Q: The target is a bacterial flavin reductase family protein: MKIKLGKKTLLYPMPVFMVGTYDKAGKPDLMAAAWGGVFNEGMVCLCLDRGHKTVANLKERKAFTVAVADSGHVAECDYVGIVSANDEADKLGKAGLTAVKSTAVDAPVIDELPLTLECELVSYDDETEQAVGNIINVIADDSIMTGGKVDPAKLKAITYDPVNHTYIQLGEVVGKAFSDGNKLK

The starting minibinder is: SRNRLTASTAAGRRAQLKEIARRLSFDKALEVIRAARYTPAEKEELVEDLYDFFAKGVGPDNN

Computed backbone of the complex, before any changes:
């Protein structure tokens, strides 16, 4: 029997992205967003509230970073999302997070977060609130690398759970893509 | 003050809550919902809306 839950923004997984930008004066800002994903080849999309300072920043700078939040930094990433820079002038410092200038785009990289997409802004649509970025480069900390490749078991990316309002770490490998389906041939 | 929920329609209170979420921390916005004169079901709906706003990044770093 199927249960009708109504209209809800209920999707799994919902990856947690940390979006870094510079304001007009060059001050770094960081926000947490769980409404994003791949837009197309080499492109990311995020639904960002048009009133957020991050949207003003990315329109000004035409650049932003997207870091993948991980289970080693849950408190830091959550803190950044719930505290106002108006109430805490050094929000990043309080979270123990260090903004470093990207060498690829005009946006900050958060040094402690192990996987970062360095993006140029393609478009922001005020009606749909969609930010689309072209991925110029991907930075990975050597601590999450195995055999020259990003290792998801070391990254430990987290997913937002909109039902219980928790963060869930990615689990174990459960199958081989483009292969396991051959069992049904 | 403008940190109160007073709208009589579902759409109105959701819109009011979104503006409150742009100014207040998560915990303070929850207190506003708790203090409102709405039914338990209406408050539960607003709590769900608040979580969605913060998951989208509406939060207090808005202009």
């Amino acid at each position: 029997m199927k249960i009708k839950l109504g209209k809800k923004t209920l999707l799994y997984p919902m990856p947690v992205f940390m979006v870094g930008t510079y304001d007009k004066a060059g001050k770094p800002d960081l926000m947490a967003a769980a409404w994003g994903g791949v837009f197309n080849e080499g492109m990311v999309c995020l639904c960002l509230d048009r009133g957020h300072k991050t949207v003003a920043n990315l329109k000004e700078r035409k650049a932003f970073t997207v870091a993948v939040a991980d289970s080693g930094h849950v408190a830091e990433c959550d803190y950044v999302g719930i505290v106002s820079a108006n109430d805490e002038a050094d929000k990043l410092g309080k979270a123990g997070l260090t903004a470093v200038k990207s060498t690829a785009v005009d946006a900050p990289v958060i040094d402690e977060l192990p996987l970062t997409l360095e993006c140029e802004l393609v478009s922001y649509d005020d009606e749909t609130e969609q930010a689309v970025g072209n991925i110029i480069n991907v930075i990975a900390d050597d601590s999450i690398m195995t055999g020259g490749k990003v290792d998801p078991a070391k990254l430990k990316a987290i997913t937002y759970d909109p039902v219980n309002h928790t963060y869930i770490q990615l689990g174990e490998v459960v199958g081989k893509a483009f292969s396991d389906g051959n069992k049904l041939k | 003050s403008r940190n109160r929920l007073t709208a009589s329609t579902a759409a109105g209170r959701r819109a009011q809550l979104k503006e409150i979420a742009r100014r207040l921390s998560f915990d303070k916005a929850l207190e506003v919902i708790r203090a409102a004169r709405y039914t338990p079901a209406e408050k539960e709906e607003l709590v769900e809306d608040l979580y969605d706003f913060f998951a989208k990044g509406v939060g207090p770093d808005n202009n």

A: All structures and binding outcomes here come from computed models of the complex, not from measurements.

Q: The first step swaps binder Glu48 to Gln and Lys56 to Met. What do the old residues touch?

A: Glu48 has no steady partner. Lys56 lies against target Trp35, Cys47 and Asp49 and forms a salt bridge with Glu129. Predicted affinity falls, and the binder cannot be placed reliably. Losing that charge pair may contribute.

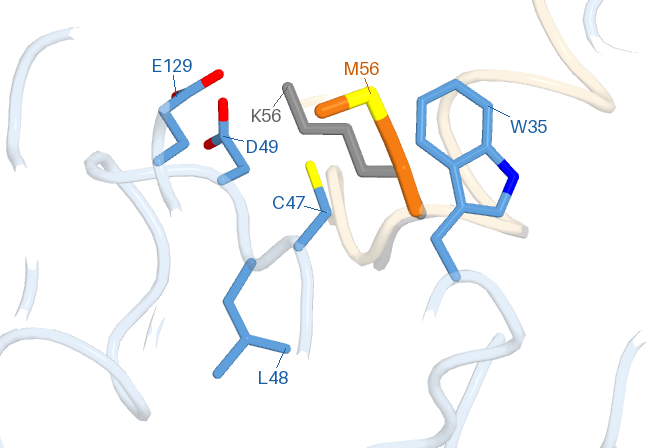
Lys56 to Met near target Trp35, Asp49 and Glu129, with old side chains gray, new ones orange and target residues blue. Dashes in these pictures mark polar contacts in a single prediction; the text goes by what most predictions agree on, which may be fewer bonds.

Q: What about Phe26 to Leu, Glu48 to Phe and Tyr51 to Met?

A: Phe26 rests on target Ile82, Tyr51 on target His165, and Glu48 is free. The trio is predicted to be deleterious. Phe48 reaches target Lys8 and His165, and Met51 keeps His165, but Leu26 only grazes Ile82, perhaps weakening a hydrophobic contact.

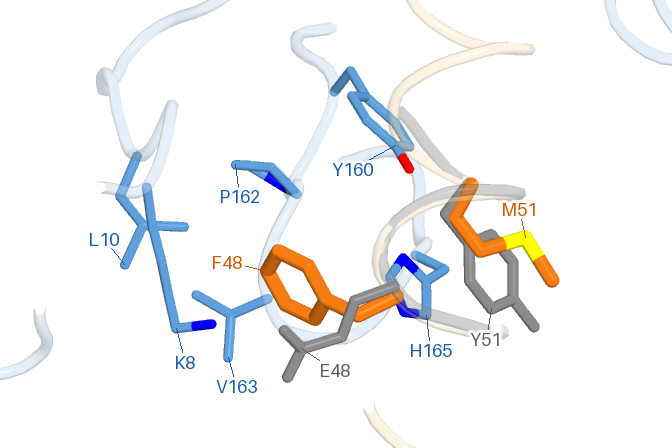
Glu48 to Phe and Tyr51 to Met near target Lys8 and His165.

Q: And Tyr51 to Thr with Lys56 to Tyr?

A: These helix residues meet target His165 and Glu129, respectively. Predicted binding is weaker. Each replacement hydrogen-bonds to the same partner, but neutral bonds may not compensate for the ring at 51 and the charge at 56.

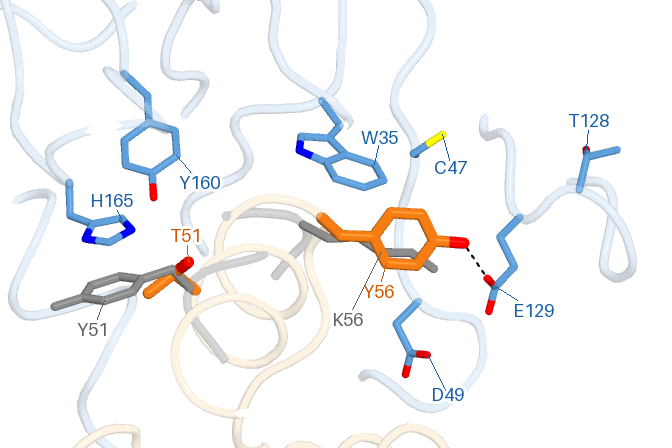
Lys56 to Tyr and Tyr51 to Thr near target Glu129 and His165.

Q: Next, Ala55 to Arg with Lys56 to Asp?

A: Ala55 touches target Tyr160 and bonds backbone to backbone with Ala34, next to Lys56's salt bridge. The pair is predicted to be neutral. Asp56 retains only target Trp35, while Arg55 adds a salt bridge to target Asp78 and a hydrogen bond to Tyr167. One charge pair may substitute for another. The start remains the running best.

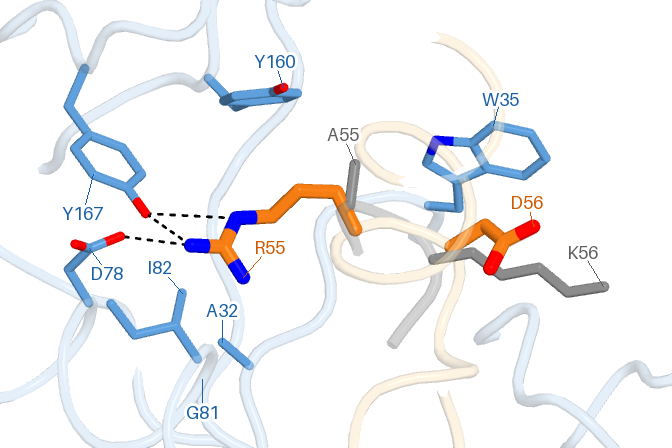
Ala55 to Arg and Lys56 to Asp near target Trp35, Asp78 and Tyr167.

Q: How do Phe26 to Tyr and Tyr51 to Ile fare?

A: The original rings cover target Ile82 and His165. The swaps are predicted to destabilize the complex. Both contacts survive, and Tyr26 adds a backbone bond to Ile82, so the contacts leave the decline unexplained.

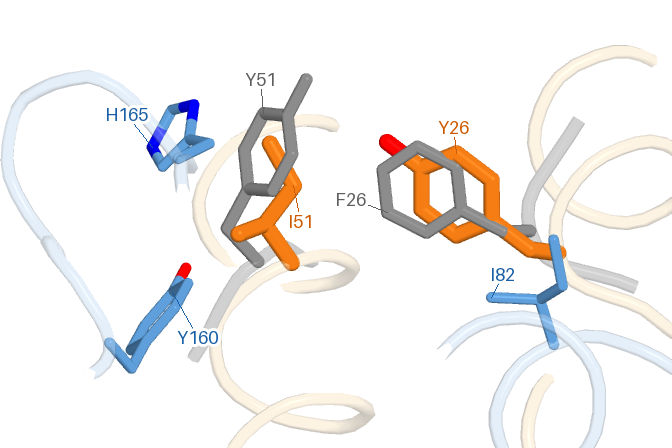
Tyr51 to Ile and Phe26 to Tyr near target His165 and Ile82.

Q: Suppose Ser25 goes to Phe and Ala55 to Arg?

A: Loop residue Ser25 brushes target Ile82, and Ala55 sits against target Tyr160. Predicted affinity falls sharply, with no dependable binding arrangement. Arg55 was tolerated beside Asp56, so bulky Phe25 or the adjacent positive charges of Arg55 and Lys56 may be responsible.

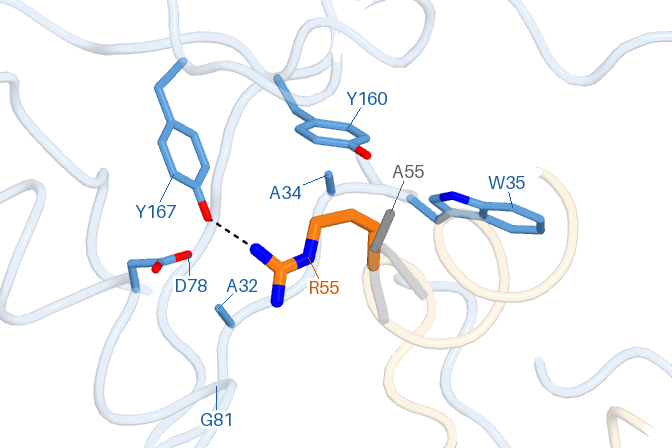
Ala55 to Arg near target Asp78, Tyr160 and Tyr167.

Q: What of Asp52 to Glu and Phe54 to Ala?

A: Asp52 skims target Trp35, and Phe54 leans on target Ile82. Predicted binding is about unchanged, and neither swap is kept. Ala54 loses contact and binder Lys18 loses its salt bridge to target Asp49. The longer Glu52 may compensate by lying against Trp35 and hydrogen-bonding to target Thr9.

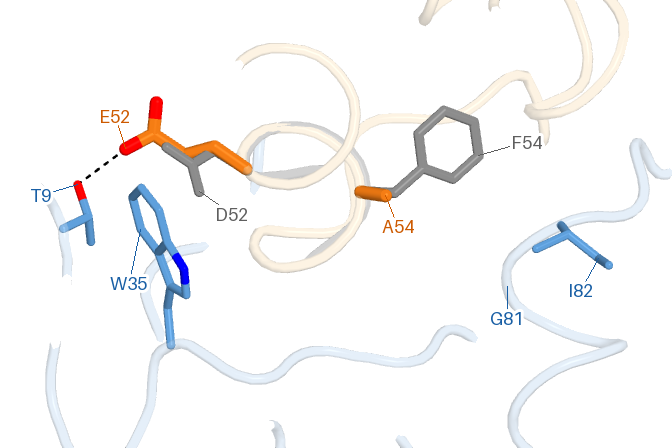
Asp52 to Glu and Phe54 to Ala near target Thr9, Trp35 and Ile82.

Q: Then Phe54 to Tyr with Lys56 to Met?

A: Phe54 contacts target Ile82, and Lys56 pairs with target Glu129. This step is predicted to be deleterious, and its placement is uncertain. Both designs with Met56 behave this way, casting suspicion on it without isolating it.

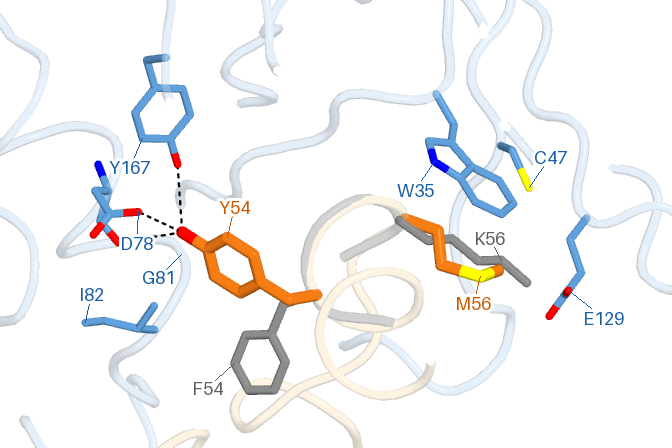
Lys56 to Met and Phe54 to Tyr near target Glu129 and Ile82.

Q: And Ser25 to Lys with Glu48 to Tyr?

A: Ser25 hardly reaches target Ile82, and Glu48 is unpaired. Predicted affinity falls. Lys25 forms a salt bridge with target Asp87 and Tyr48 meets target Lys8, but binder Phe26 and Phe54 both leave Ile82. Binder Arg22 also approaches the like-charged target Arg50. These costs probably outweigh the gains.

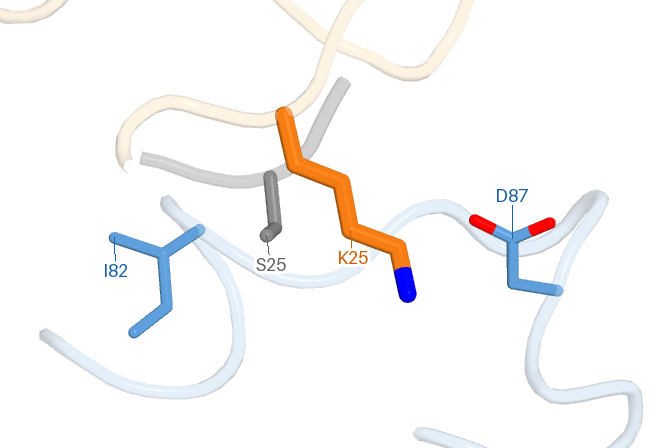
Ser25 to Lys near target Ile82 and Asp87.

Q: What happens with Asp52 to Thr and Asn62 to Ser?

A: Asp52 lightly touches target Trp35, as Asn62 does target Gly51, His52 and Lys53. The effect is predicted to be neutral, so the start stays. Thr52 settles against Trp35, while Ser62 remains loosely engaged, apparently changing little.

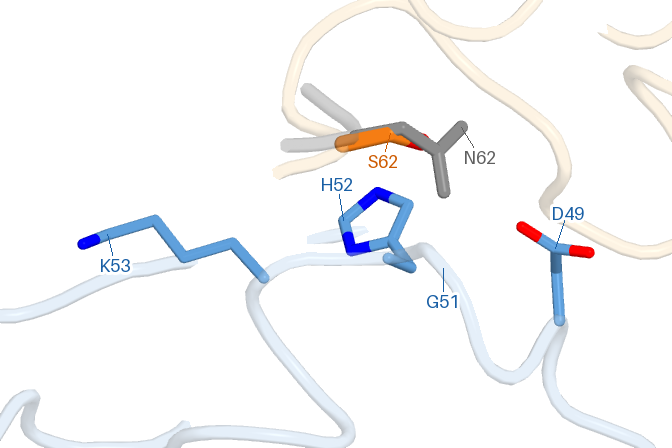
Asn62 to Ser near target Gly51, His52 and Lys53.

Q: How about Val58 to Ala and Pro60 to Ser?

A: In the binder's tail, Val58 rests on target Asp49 and Pro60 on target Ser84. Predicted binding is stronger, making this the running best. Ala58 bonds to the backbone of target Ala32 and touches Gly81. Ser60 lies against target Met31 and His52 and hydrogen-bonds to Lys53 and Thr54, while binder Gly59 bonds to target Gly81 and Lys91. Less bulk and the removal of proline's rigid ring probably let the tail settle closer, although Phe54 leaves target Ile82.

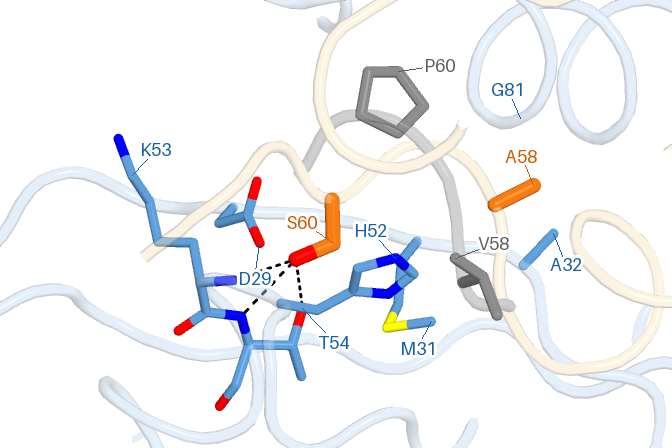
Pro60 to Ser and Val58 to Ala near target Met31, Ala32 and Thr54, with the old binder overlaid on the new pose.

Q: From there, Ser8 to Thr, Thr39 to Ser and Asp61 to Gly?

A: Ser8 and Thr39 make no lasting contact. Asp61 hydrogen-bonds to target Lys53, Ser84, Ala85 and Asn86. The swaps are predicted to stabilize the complex, and all join the running best. Gly61 keeps the Lys53 backbone bond. It and binder Gly57 now bond to target His52, and binder Asn62 to target Asn86. Glycine's flexibility is a plausible cause, since the other swaps stay off the interface.

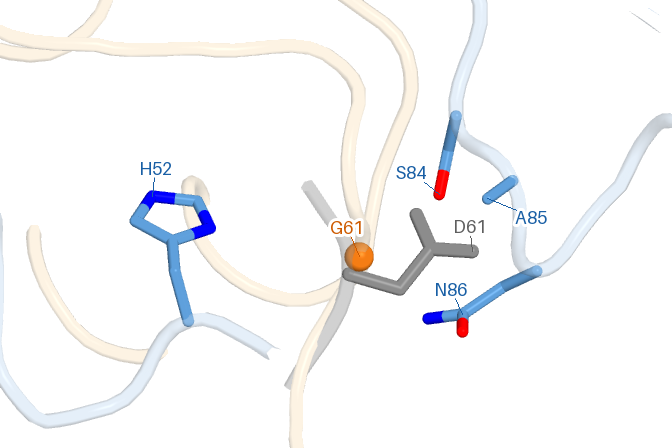
Asp61 to Gly near target His52, Ser84 and Asn86.

Q: What about Tyr51 to Asp and Ala55 to Ile?

A: Tyr51 covers target His165, and Ala55 meets target Ala34 and Tyr160. Predicted binding is much weaker, with no trustworthy placement. Losing the ring, or crowding the backbone bond with a branched side chain, could be the cause.

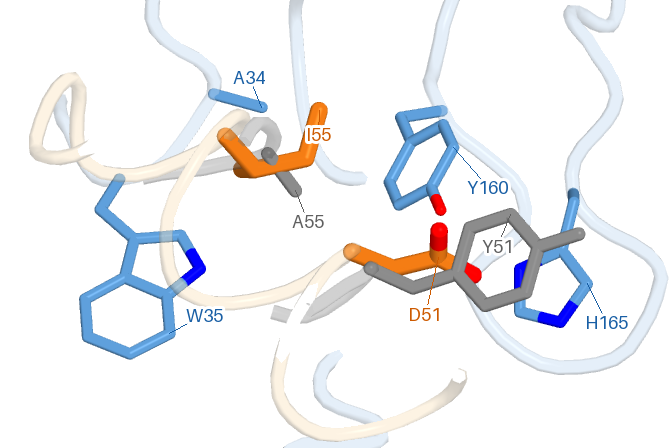
Ala55 to Ile and Tyr51 to Asp near target Ala34, Tyr160 and His165.

Q: And Thr8 to Ser, Ala58 to Val and Ser60 to Pro?

A: Thr8 has no partner. Ala58 meets target Ala32 and Gly81, and Ser60 bonds to target His52, Lys53 and Thr54. These reversions are predicted to be strongly deleterious. The binder shifts, Val58 and Pro60 return to target Asp49 and Ser84, and the tail loses bonds to target Asn86 and Lys91. This supports the inference that a small, flexible tail fits better.

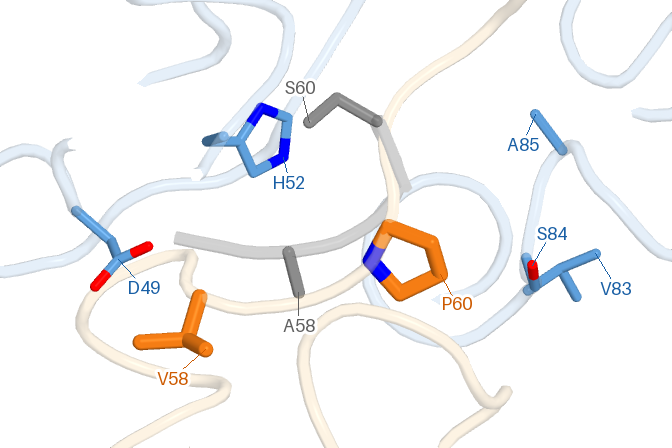
Ser60 to Pro and Ala58 to Val near target Asp49 and Ser84, with the old binder overlaid on the new pose.

Q: Next, Val32 to Ala and Glu42 to Gln?

A: Both sit in helices without steady target contact. Predicted affinity rises, and both enter the running best. Neither replacement engages the target, so contacts do not explain the gain.

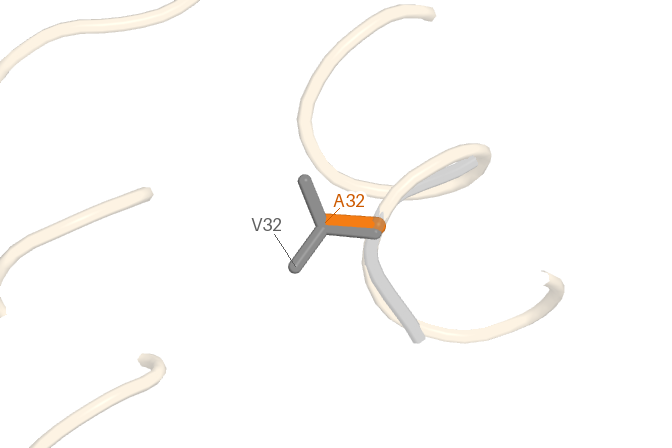
Val32 to Ala, with no target residue close enough to draw.

Q: What of Glu48 to Trp, Phe54 to Trp and Asn62 to Ser?

A: Glu48 now grazes target His165, Phe54 rests on target Gly81, and Asn62 bonds to target Asn86. The step is predicted to destabilize the complex greatly. Trp48 reaches target Pro162, and Trp54 meets Gly81 and Ile82. However, Ser62 drops the Asn86 bond, and binder Arg23 loses its backbone bonds to target Ser84 and Asn86. The large rings may disturb the fit.

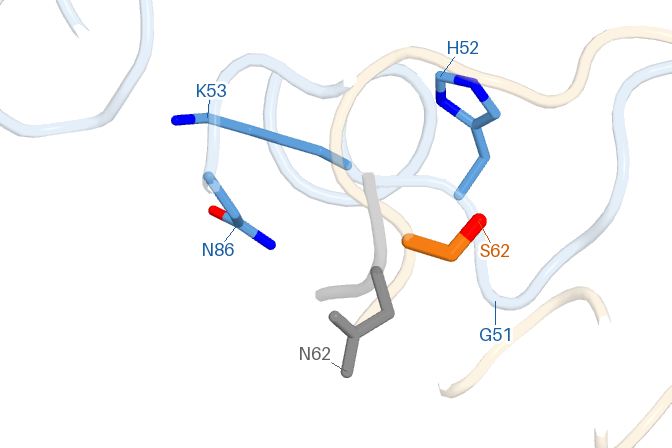
Asn62 to Ser near target Lys53 and Asn86.

Q: And Arg23 to Met with Phe26 to His?

A: Arg23's backbone bonds to target Ser84 and Asn86, while Phe26 lies on target Ile82 and bonds to its backbone. Predicted affinity falls steeply. Those contacts persist, but binder Arg22 leaves target His52 and binder Gly59 loses its bond to target Gly81. Polar histidine may suit Ile82 poorly, though the swaps are not separated.

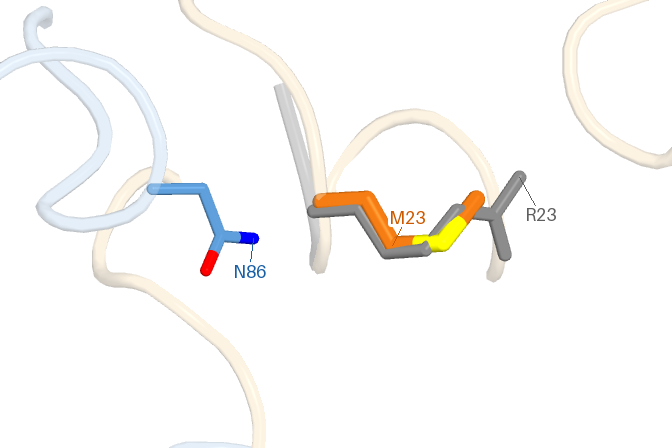
Arg23 to Met near target Asn86.

Q: Which design is best overall?

A: The one with Ser8 to Thr, Val32 to Ala, Thr39 to Ser, Glu42 to Gln, Val58 to Ala, Pro60 to Ser and Asp61 to Gly. Its modelled interface is confident, and predicted binding is far stronger than at the start.

Its sequence is: SRNRLTATTAAGRRAQLKEIARRLSFDKALEAIRAARYSPAQKEELVEDLYDFFAKGAGSGNN

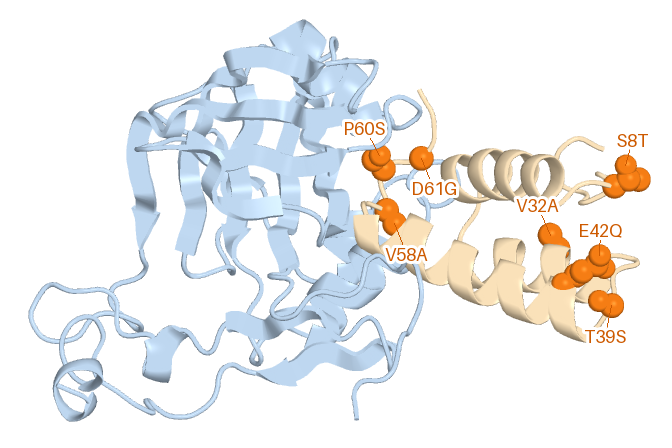
The final complex, with target pale blue, binder pale orange and changed side chains as orange spheres.

Q: What does this target want from a binder?

A: The predictions favor a small, flexible tail, with Ala58, Ser60 and Gly61 in a stretch that hydrogen-bonds to target Ala32, His52 through Thr54, and Gly81. They favor keeping Phe26 on target Ile82, Tyr51 on target His165 and Ala55 beside target Tyr160. Positive side chains suit the acidic sites: binder Lys18 and Arg22 at target Asp49, and binder Lys56 at target Glu129, although Arg55 with Asp56 is tolerated.

They disfavor Val58 with Pro60, as well as the combinations that replace Phe26 or Tyr51, make position 56 uncharged, or put large rings at 25 or 48. Because the swaps come in groups, each individual preference remains an inference.